# Mutating a nanobody against a tetratricopeptide repeat protein

The target is a tetratricopeptide repeat protein from Streptomyces tubercidicus.

Target sequence: CASTARLTMIATTGSCHLPGTTPHPLSRTNSLGQAKSWDTLGYTHHHLGHHTQAITCYQHAHNLFRDLGDRYHEADILTHLGDTHHAAGNARAAHDAWQHALAILTDLDHPDADTVHAKLAPHRDHAL

Starting nanobody, numbered sequentially along the chain: EVQLAESGGGLVEPGGSLRLSCAASGRTSGIGPMGWGRQAPGKQRELVATIGRSGSTEYVDSVKGRFTISRDNAKNTVYLQMNSLKPEDTAVYYCNAKVWSTKTRLVDSWGQGTQVTVSS

Predicted structure:
């Protein structure tokens, strides 16, 4: 899957896979592109209501951004993952993902931490 | 654009105290860490104290225990309380803010500086 149109097509057919390759150290630009593609596919599935597929896509994107050391985008993906879990009714998983994103953004001293902190407001439902 | 305005510098005897203030204005919503740097004659500018949005602080060893940085996020203002000043603290002190110019790009913004002189 090399293009956004192909990734969108895969998303509408319910598949959430990119060609399975282990990133070569000399191919870090490829890993960034793959991470962005998984992010886009996750977004598409999320807004189509395909929560399981979105979660899988976001997990792939998370792993790639984490391995690249791209801390901001790692946090951004974790925020999206939390949003998808929340939409799917998985309150504990949403909380855990948002807490992880908040920890990264706080360590970066990034103002987006305020936005993620708001998602963890005390009156929100929690799965125990 | 973020503008930084320092105040509070001056001449002081060894062992004395000064309190520096710095107010940020302009597009302040992207400000992350704030801090103070100093540049002594003939030396490179160095950060001496930093403070995060959450209040987490770091200091260089030469000022630990003598300098205290604090921050008022509502006023976008950072302060440096300098106690037990030594002649080696003589420098131009610059306010620093690190600003997220995009979601992923952090750039330094520096004030004009305020002179601190510690002498006999």

Every structure and binding outcome here comes from prediction, and none has been measured.

1. Problem: What does T to K at position 104, in the nanobody's CDR3, do? Solution: The variant ranks lower. Neither it nor the starting design can be placed reliably on the target, so no contacts explain the difference. The starting design remains the baseline.

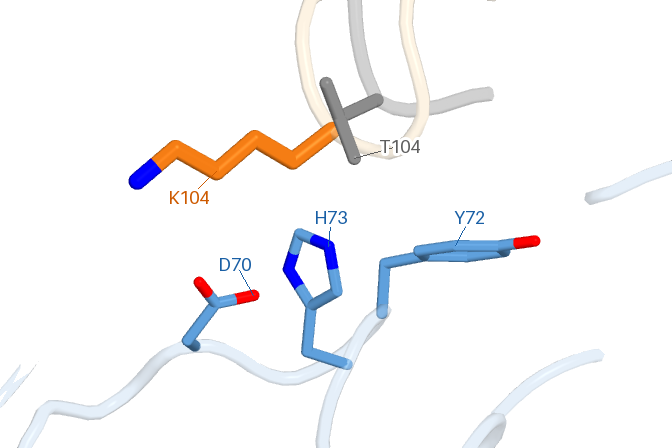
T to K at position 104 is shown with target D70, Y72 and H73, with the old side chain gray, the new one orange and target residues blue. The close-ups each come from a single predicted structure, whose polar contacts are dashed; the text counts only contacts that most of the models share.

2. Problem: What about P to S at position 33, in CDR1? Solution: It ranks far higher and becomes the baseline. The nanobody now adopts a credible pose, although its S33 only grazes target D109. The benefit may come from freeing the backbone of proline's constraints, more than from any contact serine makes.

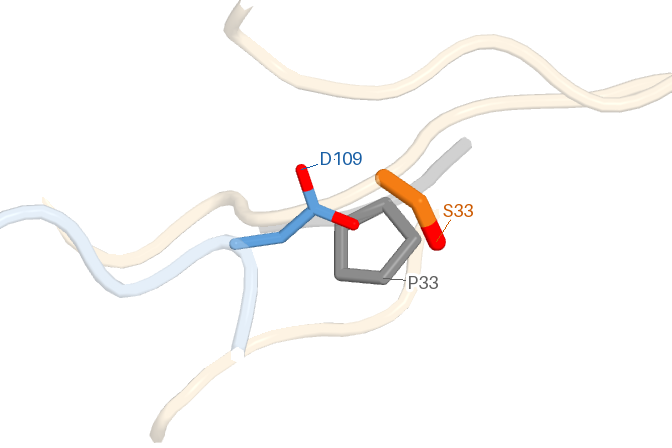
P to S at position 33 is shown with target D109.

3. Problem: With S33 in place, how does R to G at position 53, in CDR2, fare? Solution: It comes out far behind in the prediction. The binder's R53 lies against target D109 and P111, hydrogen bonds to D109 through its backbone, and forms a salt bridge with target D114. With glycine the pose becomes uncertain, suggesting that the long, positive side chain is an anchor.

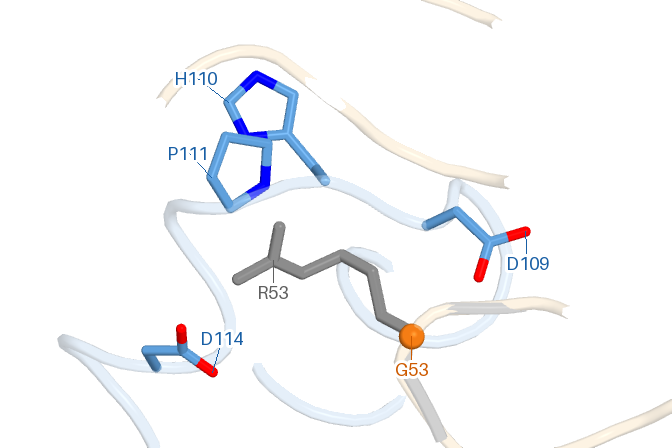
R to G at position 53 is overlaid on the earlier pose, with target D109, H110, P111 and D114.

4. Problem: Does T to I at position 104 help or hurt? Solution: It is predicted to be harmful. Threonine and isoleucine both rest against Y72, on a target helix, so the contacts do not explain the preference for the smaller, more polar residue.

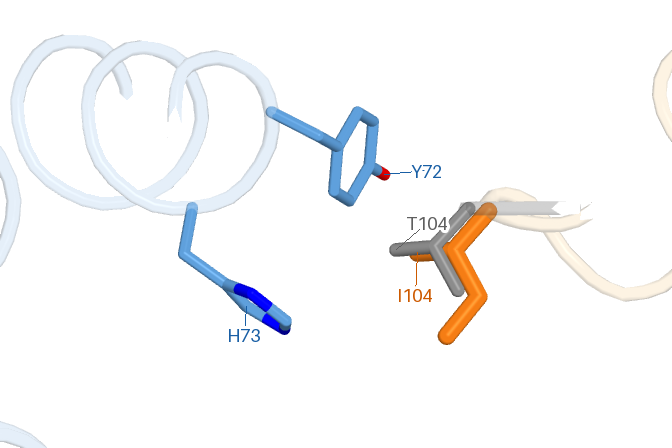
T to I at position 104 is shown with target Y72 and H73.

5. Problem: What follows from G to P at position 32, in CDR1? Solution: The mutation is predicted to destabilize the complex greatly. The binder's G32 only brushes target D109, yet proline leaves no dependable pose. The loop may need a backbone shape that glycine allows and proline's ring forbids.

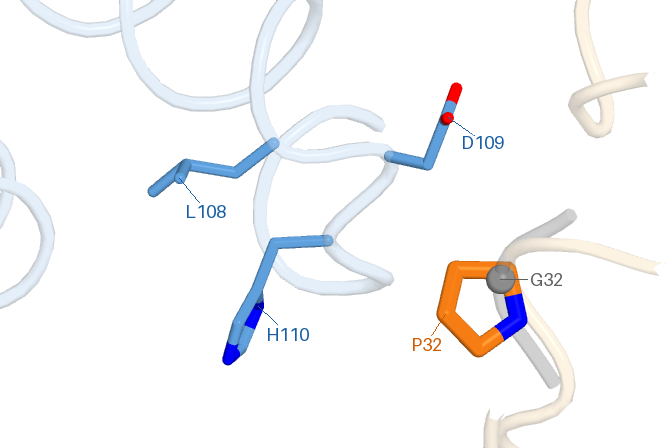
G to P at position 32 is shown with target L108, D109 and H110.

6. Problem: Where does G to D at position 52, in CDR2, rank? Solution: It ranks lower than the baseline. Glycine hardly reaches target D109, while aspartate sets a second negative charge beside it. The binder's S33 gains a backbone hydrogen bond to D109, but repulsion probably outweighs it.

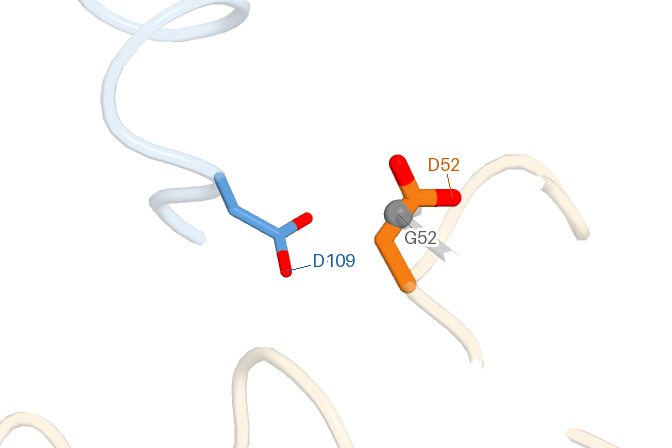
G to D at position 52 is shown with target D109.

7. Problem: And G to H at position 52? Solution: This variant comes out ahead in the prediction. Histidine sits against target D109 and hydrogen bonds to it, while the binder's W100, in CDR3, gains a hydrogen bond to the backbone of target L108. A ring that can donate a hydrogen bond plausibly suits this acidic loop residue. The baseline now carries S33 and H52.

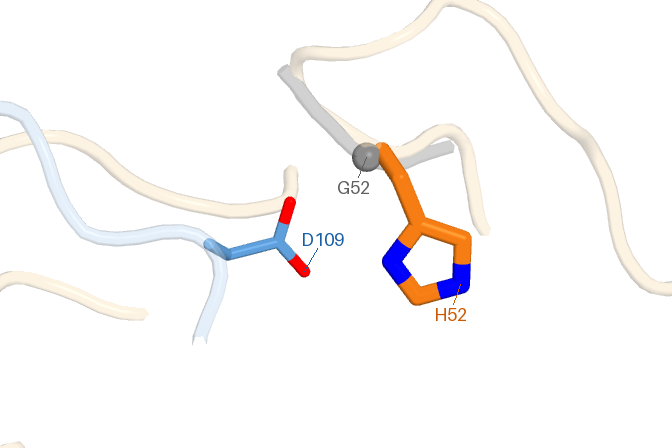
G to H at position 52 is shown with target D109.

8. Problem: How does a larger ring fare, with H to W at position 52? Solution: It ranks far lower. Tryptophan still presses on target D109 but loses histidine's hydrogen bond. On the binder, S33 gains a backbone bond to D109, while W100 loses its bond to target L108. The extra bulk may shift the fit around the target loop.

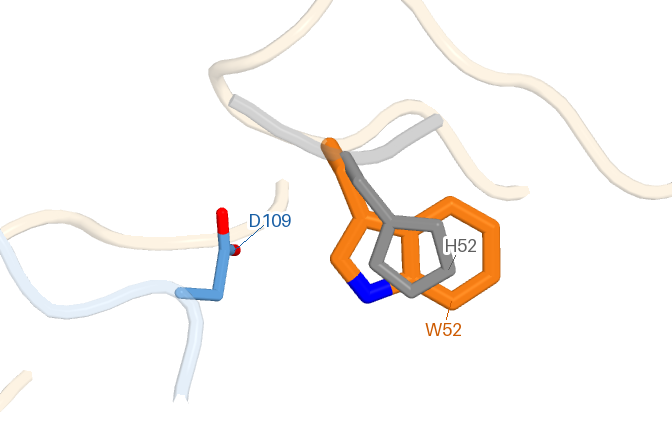
H to W at position 52 is shown with target D109.

9. Problem: What is the effect of K to S at position 103, in CDR3? Solution: It is predicted to be very harmful. The binder's K103 lies against target Y72 and D112, forms a salt bridge with D112, and bonds through its backbone to target H110. Serine keeps the Y72 and H110 contacts but loses D112, which points to the value of lysine's reach and charge.

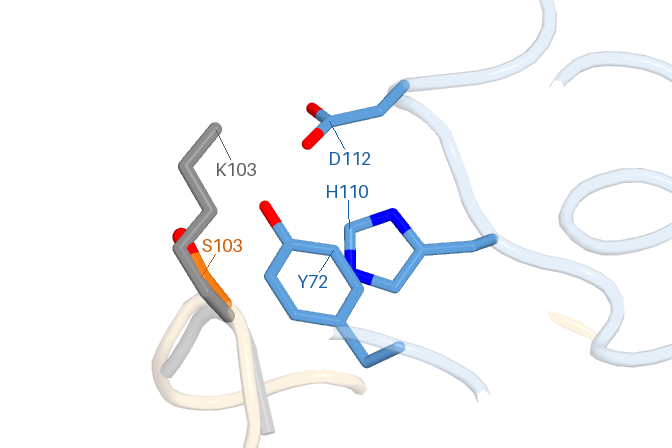
K to S at position 103 is shown with target Y72, H110 and D112.

10. Problem: Does G to S at position 32 help or hurt? Solution: The variant falls far behind in the prediction. Serine meets target D109 more fully than glycine does and hydrogen bonds to its backbone, but the binder's W100 loses its bond to target L108. Together with the proline result, this suggests that the fit depends on glycine's small size or flexibility.

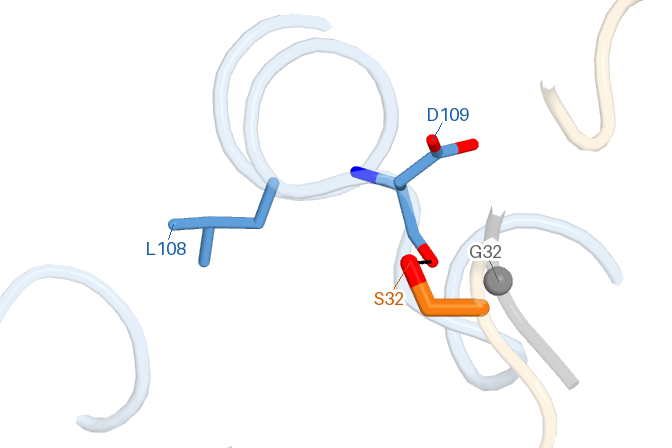
G to S at position 32 is shown with target L108 and D109.

11. Problem: What does H to R at position 52 do? Solution: It is predicted to destabilize the complex markedly. Arginine stays against target D109 but trades the hydrogen bond there for bonds to the backbone of target T106 and D107. The bond from binder W100 to target L108 also disappears. Although its charge complements D109, arginine seems too long to pair with it from here.

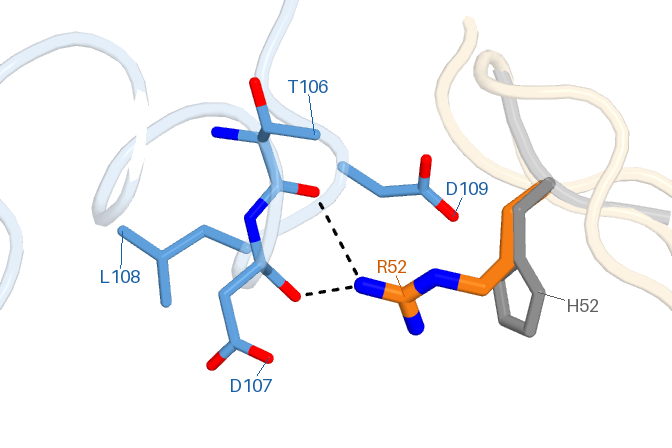
H to R at position 52 is shown with target T106, D107, L108 and D109.

12. Problem: What about K to T at position 103? Solution: It ranks far lower. Threonine keeps none of lysine's contacts with target Y72, H110 and D112 consistently, and binder W100 loses its bond to target L108. Like serine, it presumably lacks the length and charge to engage D112.

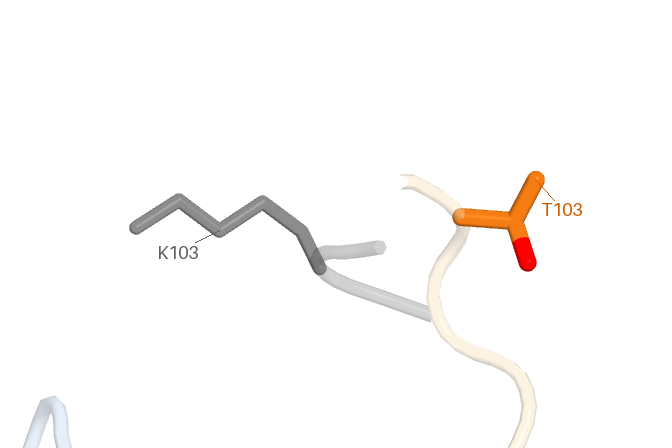
K to T at position 103 is shown with the old binder overlaid on the new pose.

13. Problem: How does R to F at position 53 fare? Solution: The prediction puts it far behind. Phenylalanine preserves the backbone bond to target D109 and lies against target D109, P111 and D114, but cannot form the salt bridge. Binder W100 also loses its bond to target L108. Bulk alone apparently cannot replace arginine's charge.

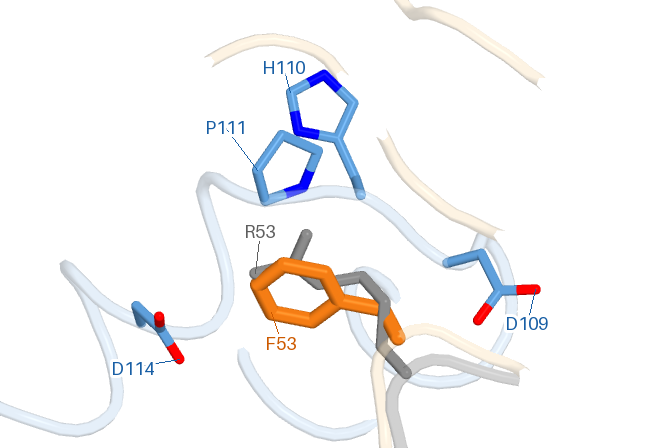
R to F at position 53 is shown with target D109, H110, P111 and D114.

14. Problem: What does T to K at position 104 do now that the baseline has S33 and H52? Solution: It is predicted to be strongly harmful. Lysine keeps the contact with target Y72 and adds target H73, but comes near the positive target K36. The binder's K103 also stops nestling against target D112. Repulsion and a disturbed neighbor probably cost more than the added contact brings.

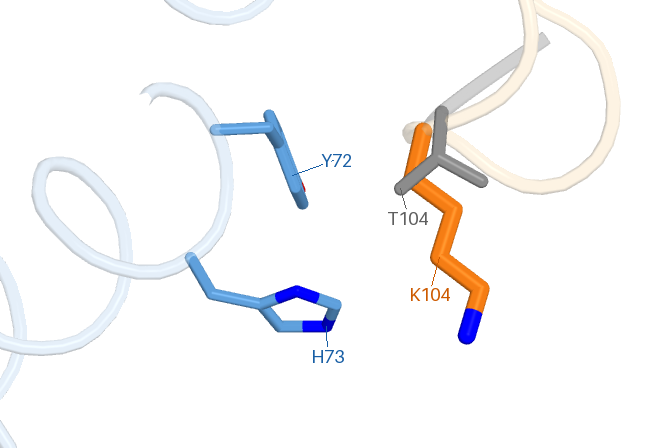
T to K at position 104 is shown with target Y72 and H73.

15. Problem: Where does K to R at position 103 rank? Solution: It ranks lower. Arginine retains the salt bridge to target D112, the backbone bond to target H110 and the contact with target Y72, to which it adds a hydrogen bond. It loses the close packing against D112, however. Keeping the charge may explain why it costs less than serine or threonine, while lysine seems the better shape.

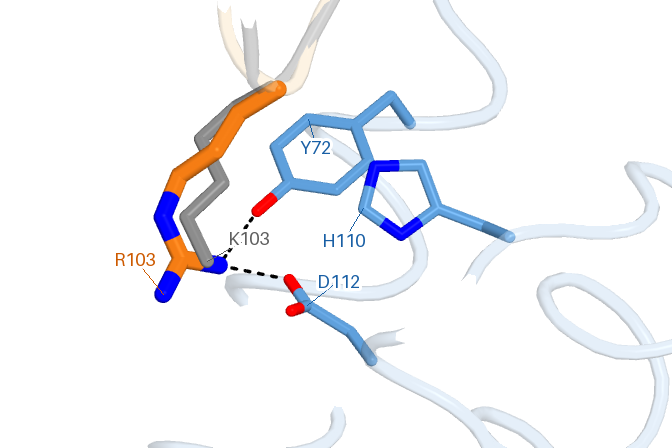
K to R at position 103 is shown with target Y72, H110 and D112.

16. Problem: What follows from S to H at position 33? Solution: The variant comes out behind in the prediction. Where serine only skims target D109, histidine leans on it and forms a hydrogen bond. These added contacts do not account for the decline.

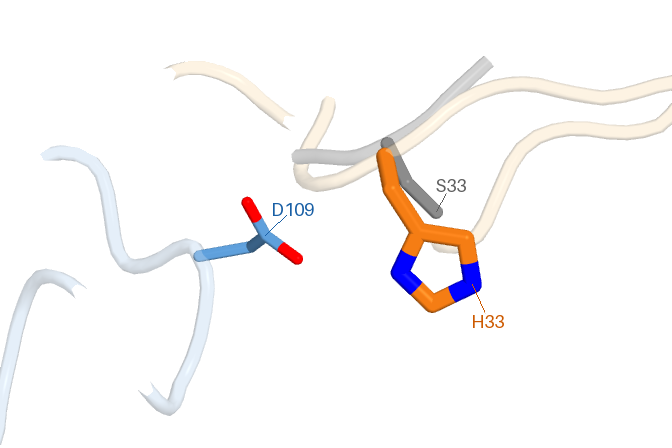
S to H at position 33 is shown with target D109.

The best design overall is variant 7, which combines P to S at position 33 with G to H at position 52. It ranks far higher than the start, and its interface is predicted with moderate confidence.

Final sequence: EVQLAESGGGLVEPGGSLRLSCAASGRTSGIGSMGWGRQAPGKQRELVATIHRSGSTEYVDSVKGRFTISRDNAKNTVYLQMNSLKPEDTAVYYCNAKVWSTKTRLVDSWGQGTQVTVSS

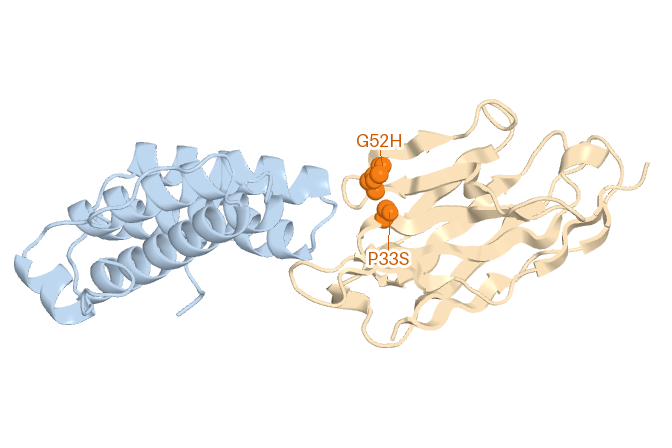
The whole final complex is shown with the target pale blue, the binder pale orange and the side chains that differ from the start as orange spheres.

What, then, does this target want? The predictions favor a binder that grips the target stretch from L108 to D114, along with Y72. In the binder's CDR2, they favor histidine at 52 as a moderately sized hydrogen bond partner for target D109, and arginine at 53 to pair with target D114. In CDR3, they favor lysine at 103 to pair with target D112, and threonine at 104 against target Y72. The binder's W100, never mutated, bonds to the backbone of target L108 and D109 and rests on L108, H110 and P111. In CDR1, small residues rank best: glycine at 32 and serine at 33.

On the binder, the predictions disfavor proline at 32 or 33, an acidic or oversized residue at 52, loss of positive charge at 53 or 103, and lysine or isoleucine at 104. They also caution against adding contacts at the expense of existing ones: every variant that loses the bond from binder W100 to target L108 ranks far lower, although none isolates that bond as the cause.